How does a binder grip a surface that is part oil and part charge? On elongation factor 1-beta from Archaea, the site in question spreads over helices and a neighbouring loop, where nonpolar side chains lie among small hydroxyl groups and many acids. Covering nonpolar surface is generally favorable, but any charge buried along with it needs a partner to replace the water it loses.

The target sequence: MGIAAVKIKIMPTSPEVDLERIEETAKELVESMGGKNCNFEEEPIAFGLKAIIAFFAWPEELELEDLEDSLNSIEDVSSIQVIDMRRALG

The starting binder, a nanobody: QVQLVESGGALVQPGGSLRLSCAASGFLGKILADRWYRQAPGKEREWVAGMVSIIGKISYEDSVKGRFTISRDDARNTVYLQMNSLKPEDTAVYYCNVIGRRNYWGQGTQVTVSS

Here is the predicted structure of the unmutated complex.
């Protein structure tokens, strides 16, 4: 069973959104759906708006689209974009 | 503000059944997932059952498959765990977890299966 290292960009709807809340919710979704070691960075975009970059290990046999749909349903998320997906190497 | 309250835990004999309830008070937001965990004395908390409501996936830990059923009543804002064919190994404090606007946890309900 192969493992991928995945990066997903999560765009909040506005600069006032509580990023920690979105991160906590996203982490629980990723891990409940088969992901592991989910961590986050915040990337400034413009005018106080920041993107959340999620990093996690994902089993290659699972459908990432299901996770994308779930993450897109988090309150105050405007978009989800997979920005990197690589086979994990030892 | 939001509270999850588990109920339905009891002392039952092996082979018995219980239905656990997890009632929410307050606003959860859009419900993304519902989960049940349990923790036996001296052991780590373990996942038992989960339902990712927005994609319609339900899953169970291997040892409870076919015996336990997770469900949700949206009108009552309540999550259930129907437990059948109970075994002494099912003895634990059971916790509900709801992922909505935030990640919410209840305080637990004790299930004891003893002959």
């Amino acid at each position: 069973m192969g493992i991928a290292a995945v990066k997903i960009k999560i765009m909040p709807t506005s600069p006032e959104v509580d990023l920690e809340r979105i991160e906590e919710t996203a982490k629980e979704l990723v891990e409940s759906m088969g992901g592991k070691n989910c961590n986050f960075e915040e990337e400034p975009i413009a005018f106080g708006l920041k993107a959340i970059i999620a990093f996690f290990a994902w089993p290659e046999e699972l459908e990432l689209e299901d996770l994308e749909d779930s993450l897109n349903s988090i309150e105050d998320v405007s978009s989800i974009q997979v920005i990197d997906m690589r086979r994990a190497l030892g | 503000q939001v509270q999850l309250v588990e109920s339905g835990g009891a002392l039952v004999q092996p082979g018995g059944s219980l239905r656990l309830s997890c009632a929410a008070s307050g606003f959860l937001g859009k419900i993304l997932a519902d989960r049940w965990y349990r923790q036996a004395p001296g052991k780590e908390r373990e996942w038992v059952a989960g339902m990712v409501s927005i994609i319609g996936k339900i899953s169970y830990e291997d040892s409870v498959k076919g015996r336990f059923t997770i469900s949700r009543d949206d009108a009552r804002n309540t999550v259930y765990l129907q437990m059948n064919s109970l075994k002494p190994e099912d003895t634990a404090v059971y916790y509900c977890n709801v992922i909505g606007r935030r990640n919410y946890w209840g305080q637990g309900t004790q299930v004891t299966v003893s002959s």

Residues are numbered sequentially along each chain, not by an antibody scheme. All structures and outcomes here come from computation, and none from experiment. Each mutant is compared with the template, the best design up to that point.

What happens with I99→R and R101→Y, both in the binder's CDR3?

Result: the modelled interface deteriorates sharply. In the template, I99 lies against the target's E28 and L29, while R101 forms a salt bridge with the target's E75 and a backbone hydrogen bond to R21. The mutant cannot be placed reliably, so we can only infer the cost of putting a charge beside a leucine and removing one beside an acid.

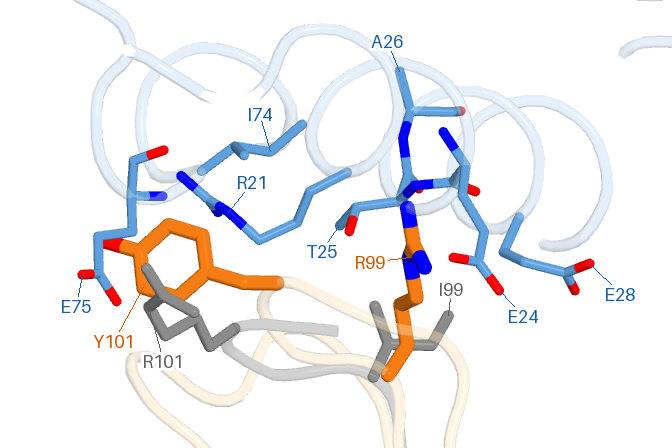
I99→R and R101→Y laid onto the template's pose near the target's R21, E28 and E75, with old side chains gray, new ones orange and target residues blue. Throughout, dashed lines are the polar contacts of just the one model drawn; the discussion ignores those that don't recur across predictions.

What about R35→P in CDR1, together with I99→L?

Result: there is a large deterioration in the modelled interface. The binder's R35 pairs with the target's E28 and rests against S32. Proline cannot make that salt bridge and may distort the backbone, but no dependable pose emerges, and the leucine could share the blame.

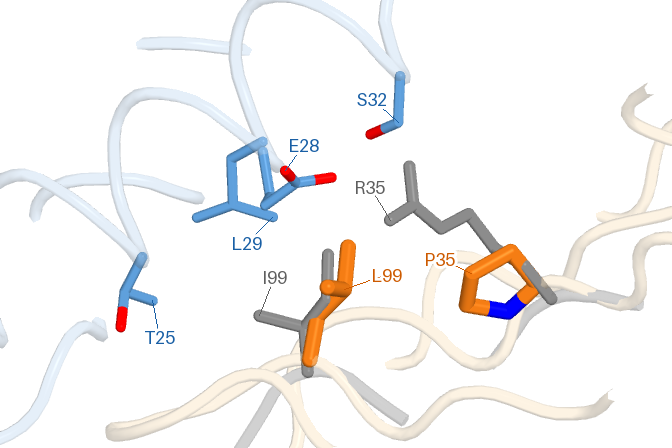
I99→L and R35→P laid onto the template's pose, beside the target's E28, L29 and S32.

How does the binder respond to K30→S in CDR1, with V52→I and K57→Y in CDR2?

Result: the modelled interface deteriorates severely. V52 sits against the target's M33, whereas the lysines only graze the target's S73 and D66. The mutant's position is uncertain. Crowding at M33 is one possible cause, and lost positive charge near an acidic surface is another.

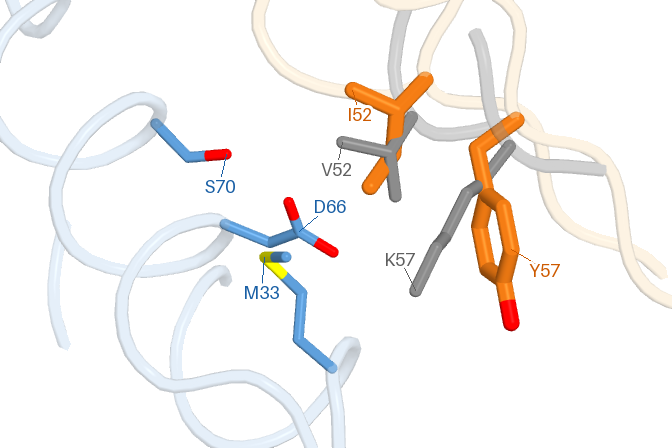
V52→I and K57→Y laid onto the template's pose, near the target's M33, D66 and S70.

Suppose R35→P is paired with R101→I?

Result: the modelled interface again deteriorates greatly. Both arginines form salt bridges in the template, with the target's E28 and E75 respectively, and neither replacement carries a charge. Losing those pairs is a plausible cause, though there is no reliable pose to inspect.

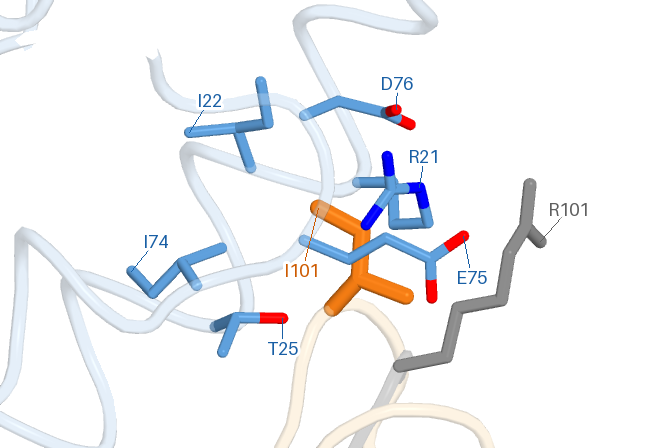
R101→I laid onto the template's pose, among the target's R21, E75 and D76.

What do I54→V in CDR2 and N103→L in CDR3 do?

Result: the modelled interface improves, and this mutant becomes the template. Valine keeps the isoleucine's contact with the target's S70. Leucine lies against the target's E24 and E28 as asparagine did, but gives up a hydrogen bond to E28. That bond is evidently dispensable, perhaps because glutamate also offers a carbon stem to lean on. We cannot tell which mutation brings the gain.

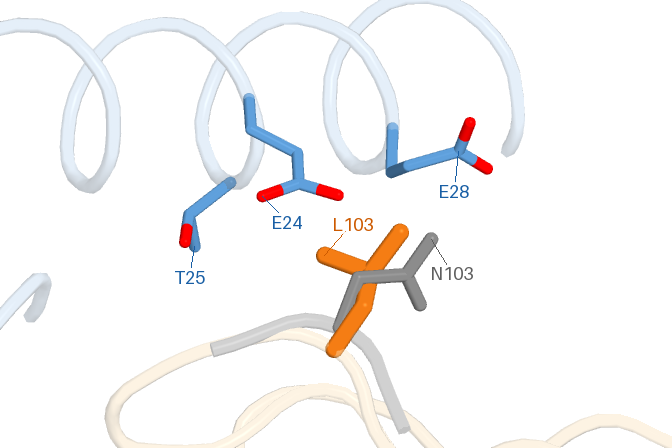
N103→L beside the target's E24, T25 and E28.

Next, what comes of L32→N in CDR1 and I99→P?

Result: the modelled interface deteriorates badly, and the binder finds no settled position. Its L32 had covered the target's L29, S73 and I74, and I99 had met L29 too. A small polar amide and a short ring probably cover this largely nonpolar patch poorly.

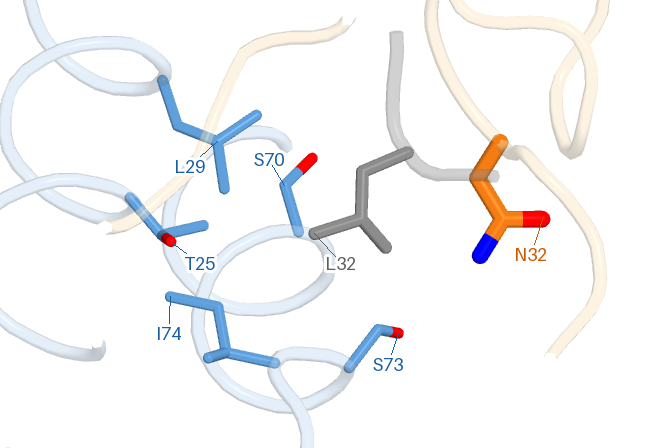
L32→N laid onto the template's pose, facing the target's L29, S73 and I74.

What if the mutations are R35→E and L103→Y?

Result: a steep deterioration of the modelled interface follows. Glutamate would face the target's E28 with a like charge, turning attraction into repulsion. Tyrosine may also be too bulky where leucine met the target's E24 and E28. Without a trustworthy pose, both explanations remain inferences.

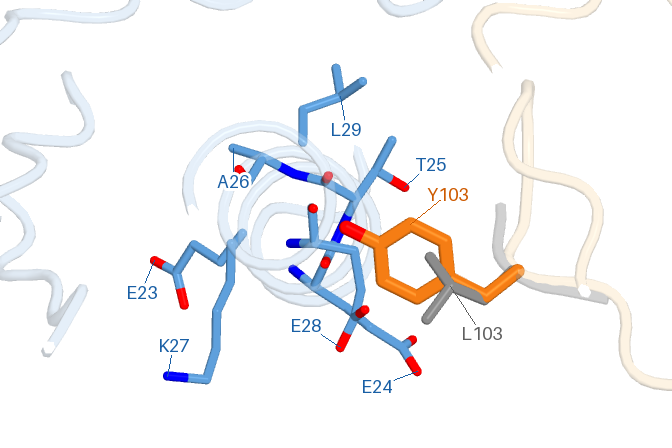
L103→Y laid onto the template's pose, along the target's E24, T25 and E28.

Where do A33→Y in CDR1 and R101→G take us?

Result: the modelled interface deteriorates. Alanine only brushed the target's L29, and tyrosine reaches the target's S32 instead. Glycine makes a backbone-to-backbone hydrogen bond with the target's E75, but the arginine's salt bridges to E75 and D76 are gone. The binder's L32 also leaves the target's S73 and I74 for S70. These losses seem to outweigh the new contacts.

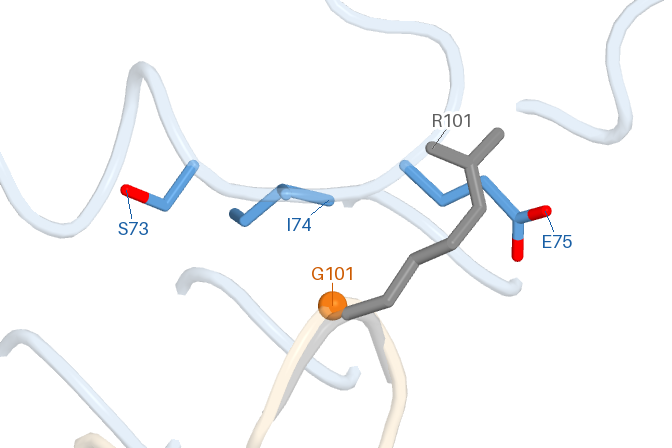
R101→G near the target's S73, I74 and E75, with the old binder laid onto the new pose.

And A33→L combined with L103→P?

Result: the modelled interface improves, giving us a new template. Leucine makes real contact with the target's L29, a natural nonpolar match. Proline keeps the target's E24 and E28, adds T25, and may stiffen CDR3. Elsewhere the binder's V54 reaches D69 on the target, R101 gains a backbone hydrogen bond to T25, and R102 forms a salt bridge with E24. The credit belongs to the two mutations jointly.

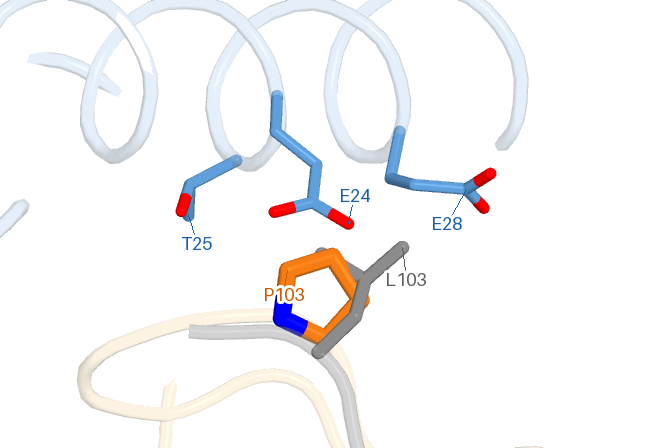
L103→P against the target's E24, T25 and E28.

What is the effect of R35→M, V54→T and P103→L?

Result: the modelled interface deteriorates dramatically, and no credible pose is found. Methionine is long like arginine, but cannot reproduce its salt bridge to the target's E28 or its hydrogen bond to S32. Threonine puts a hydroxyl where valine met the target's D69 and S70. Leucine at 103 served in an earlier template, so suspicion falls more on the other two mutations.

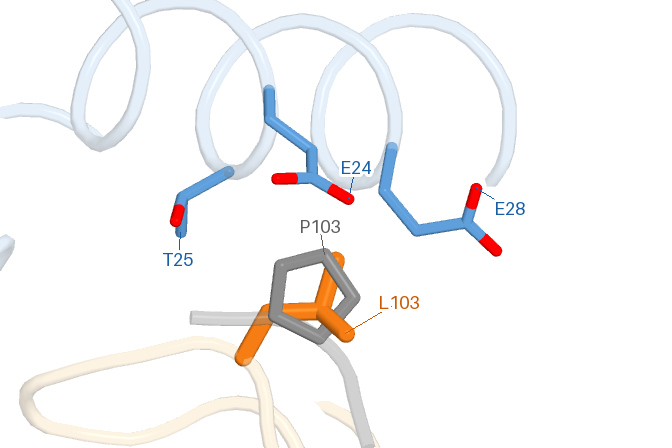
P103→L beside the target's E24, T25 and E28.

How do L32→T, R101→E and R102→Y fare?

Result: here the modelled interface deteriorates heavily. Threonine has less reach than leucine toward the target's L29 and I74. In CDR3, glutamate replaces the partner of the target's E75 and D76, and tyrosine replaces the partner of E24. Poorer coverage and charge repulsion are likely, although the mutant's placement is too uncertain to show either.

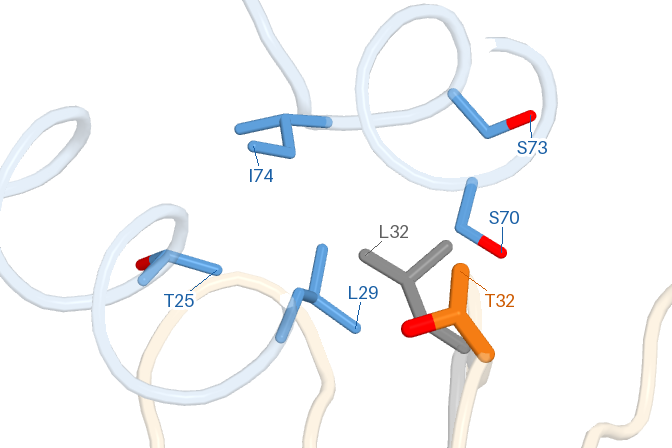
L32→T laid onto the template's pose, near the target's L29, S73 and I74.

What follows from L32→Y and D34→E in CDR1, with S59→L in CDR2?

Result: the modelled interface improves, and we carry all three forward in the template. The pose shifts. Tyrosine keeps the leucine's contact with the target's I74, trades L29 and S73 for T25, and hydrogen-bonds to the backbone of E75. The binder's K30 now bonds to the backbone of the target's S73 and lies against E75, while I99 loses its contact with the target's L29.

Position 34 has no steady target contact before or after, and the binder's L59 gains only a light touch on the target's S32 and M33. Tyrosine, offering both a broad ring and a hydroxyl, is thus the likeliest contributor, though it is never tested alone.

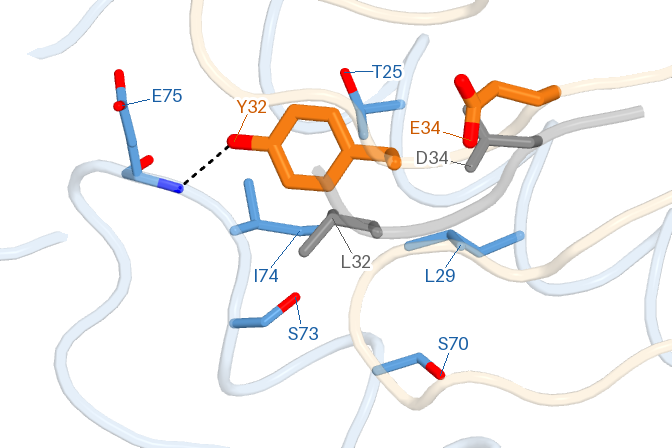
L32→Y and D34→E, with the target's T25, I74 and E75 among the residues drawn.

Now what of L33→E and R101→F?

Result: the modelled interface deteriorates by a wide margin. Leucine had rested on the target's E28, L29 and S32. Glutamate still meets L29 and hydrogen-bonds to S32, but it brings a negative charge to a nonpolar spot near E28. The binder's R35 also loses its hydrogen bond to the target's S32. R101 hardly reaches the target's R21 in this template, and phenylalanine makes fuller contact there, so the glutamate looks the more probable cause.

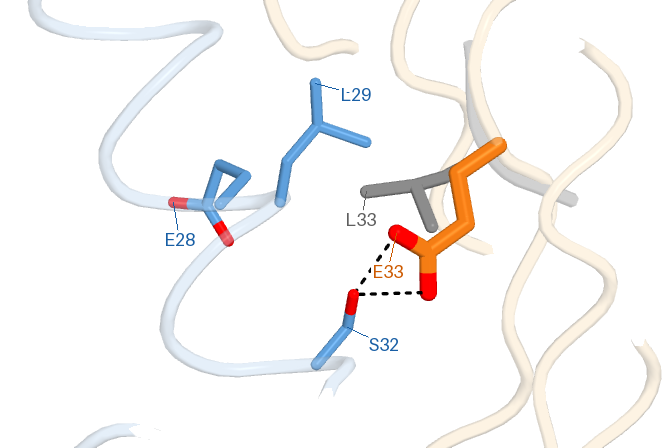
L33→E next to the target's E28, L29 and S32.

What does the pair Y32→H and K57→Y bring?

Result: the modelled interface suffers a major deterioration, with no well-defined pose. Histidine is shorter than tyrosine and may not reach the backbone of the target's E75. The binder's K57 has by now formed a salt bridge with the target's D66, which tyrosine cannot keep.

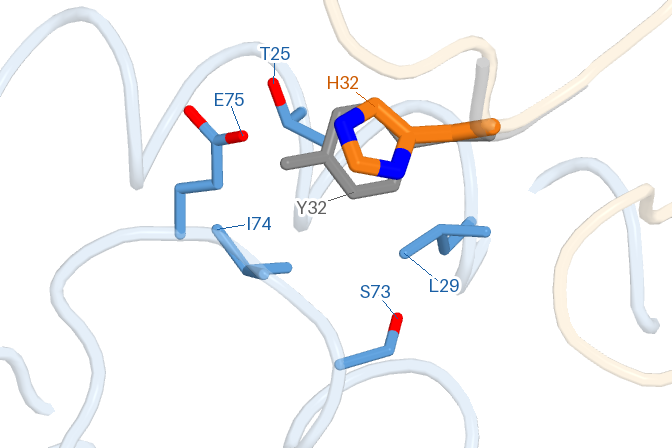
Y32→H laid onto the template's pose, near the target's T25, I74 and E75.

And if Y32→H comes with V54→K instead?

Result: this modelled interface also deteriorates strongly. The pose shifts, and histidine meets the target's L29 and S70 and hydrogen-bonds to S73, abandoning the tyrosine's contacts with T25, I74 and E75. Lysine leaves the valine's place on the target's S70 and S73 to pair with D66. The binder's K30 loses its hold on the target's S73 and E75. A new salt bridge apparently cannot pay for this rearrangement.

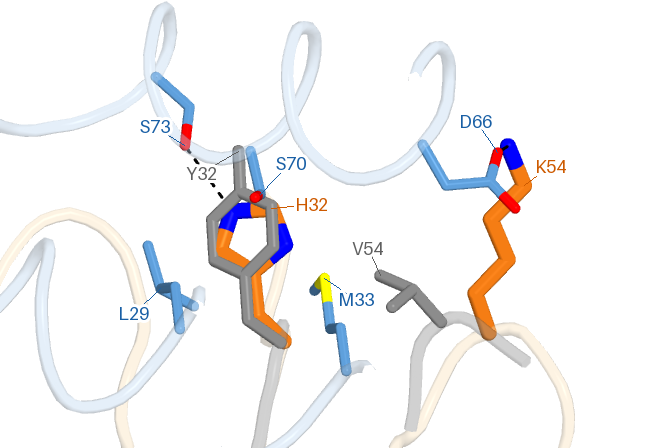
Y32→H and V54→K near the target's L29, D66, S70 and S73, with the old binder laid onto the new pose.

What do we get from R35→Y and I99→L?

Result: the modelled interface deteriorates. Tyrosine rests on the target's S32, but lacks the arginine's hydrogen bond there and its salt bridge to E28. Leucine keeps the target's E28 and adds L29, while the binder's Y32 loses its bond to the backbone of E75. Added nonpolar contact seems a poor exchange for these polar links.

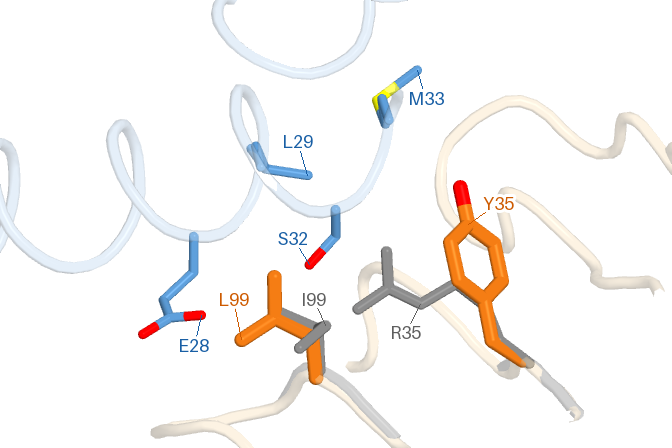
R35→Y and I99→L beside the target's E28, L29 and S32, with the old binder laid onto the new pose.

What happens with K30→H in CDR1 and I55→N in CDR2?

Result: the modelled interface deteriorates sharply. Histidine only skims the target's S73, losing the lysine's backbone hydrogen bond there and its contact with E75. Asparagine hydrogen-bonds to the target's D66, but gives up the isoleucine's close fit against D66 and D69. Both replacements seem to cover less of the target, and an exposed hydrogen bond, competing with water, probably repays little.

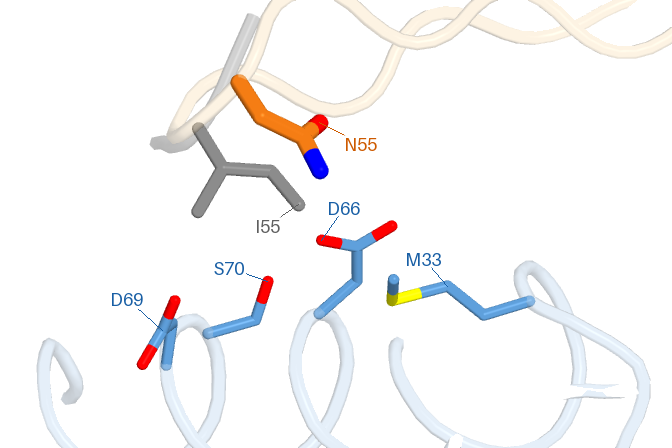
I55→N near the target's D66, D69 and S70.

The best design overall carries L32→Y, A33→L, D34→E, I54→V, S59→L and N103→P. Its interface is predicted with confidence and is greatly improved over the start.

Its sequence: QVQLVESGGALVQPGGSLRLSCAASGFLGKIYLERWYRQAPGKEREWVAGMVSVIGKILYEDSVKGRFTISRDDARNTVYLQMNSLKPEDTAVYYCNVIGRRPYWGQGTQVTVSS

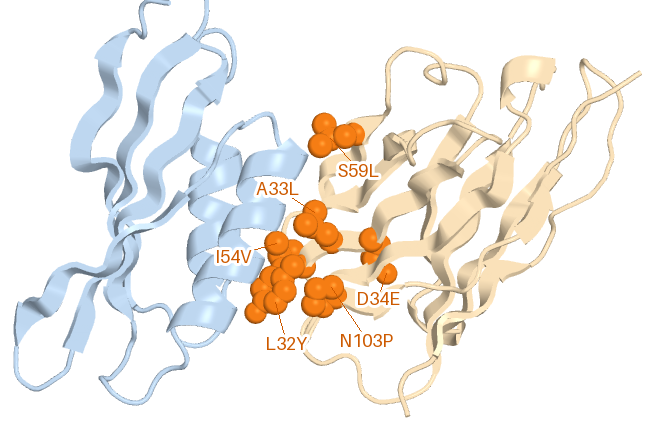
The whole final complex, with the target pale blue, the binder pale orange and side chains that differ from the start as orange spheres.

So what does this target want? Since mutations always come in groups, each preference is an inference. In CDR1, the predictions favor arginine at 35 to pair with the target's E28, leucine at 33 over L29, tyrosine at 32 to span T25 and I74 and bond to the E75 backbone, and lysine at 30 to reach S73.

In CDR2, they favor aliphatic side chains, with V52 on the target's M33, V54 on S70 and S73, and I55 on D66 and D69, backed by K57 paired with D66. In CDR3, they favor isoleucine at 99 against the target's E28 and proline at 103. Every mutant that replaces the binder's R101 does worse, although its slight final contact does not explain why it should matter.

The predictions argue against removing the binder's salt-bridging positive charges, placing acids near the target's E28 or E75, shrinking position 32 to a smaller polar residue, and trading nonpolar coverage for an isolated hydrogen bond or salt bridge.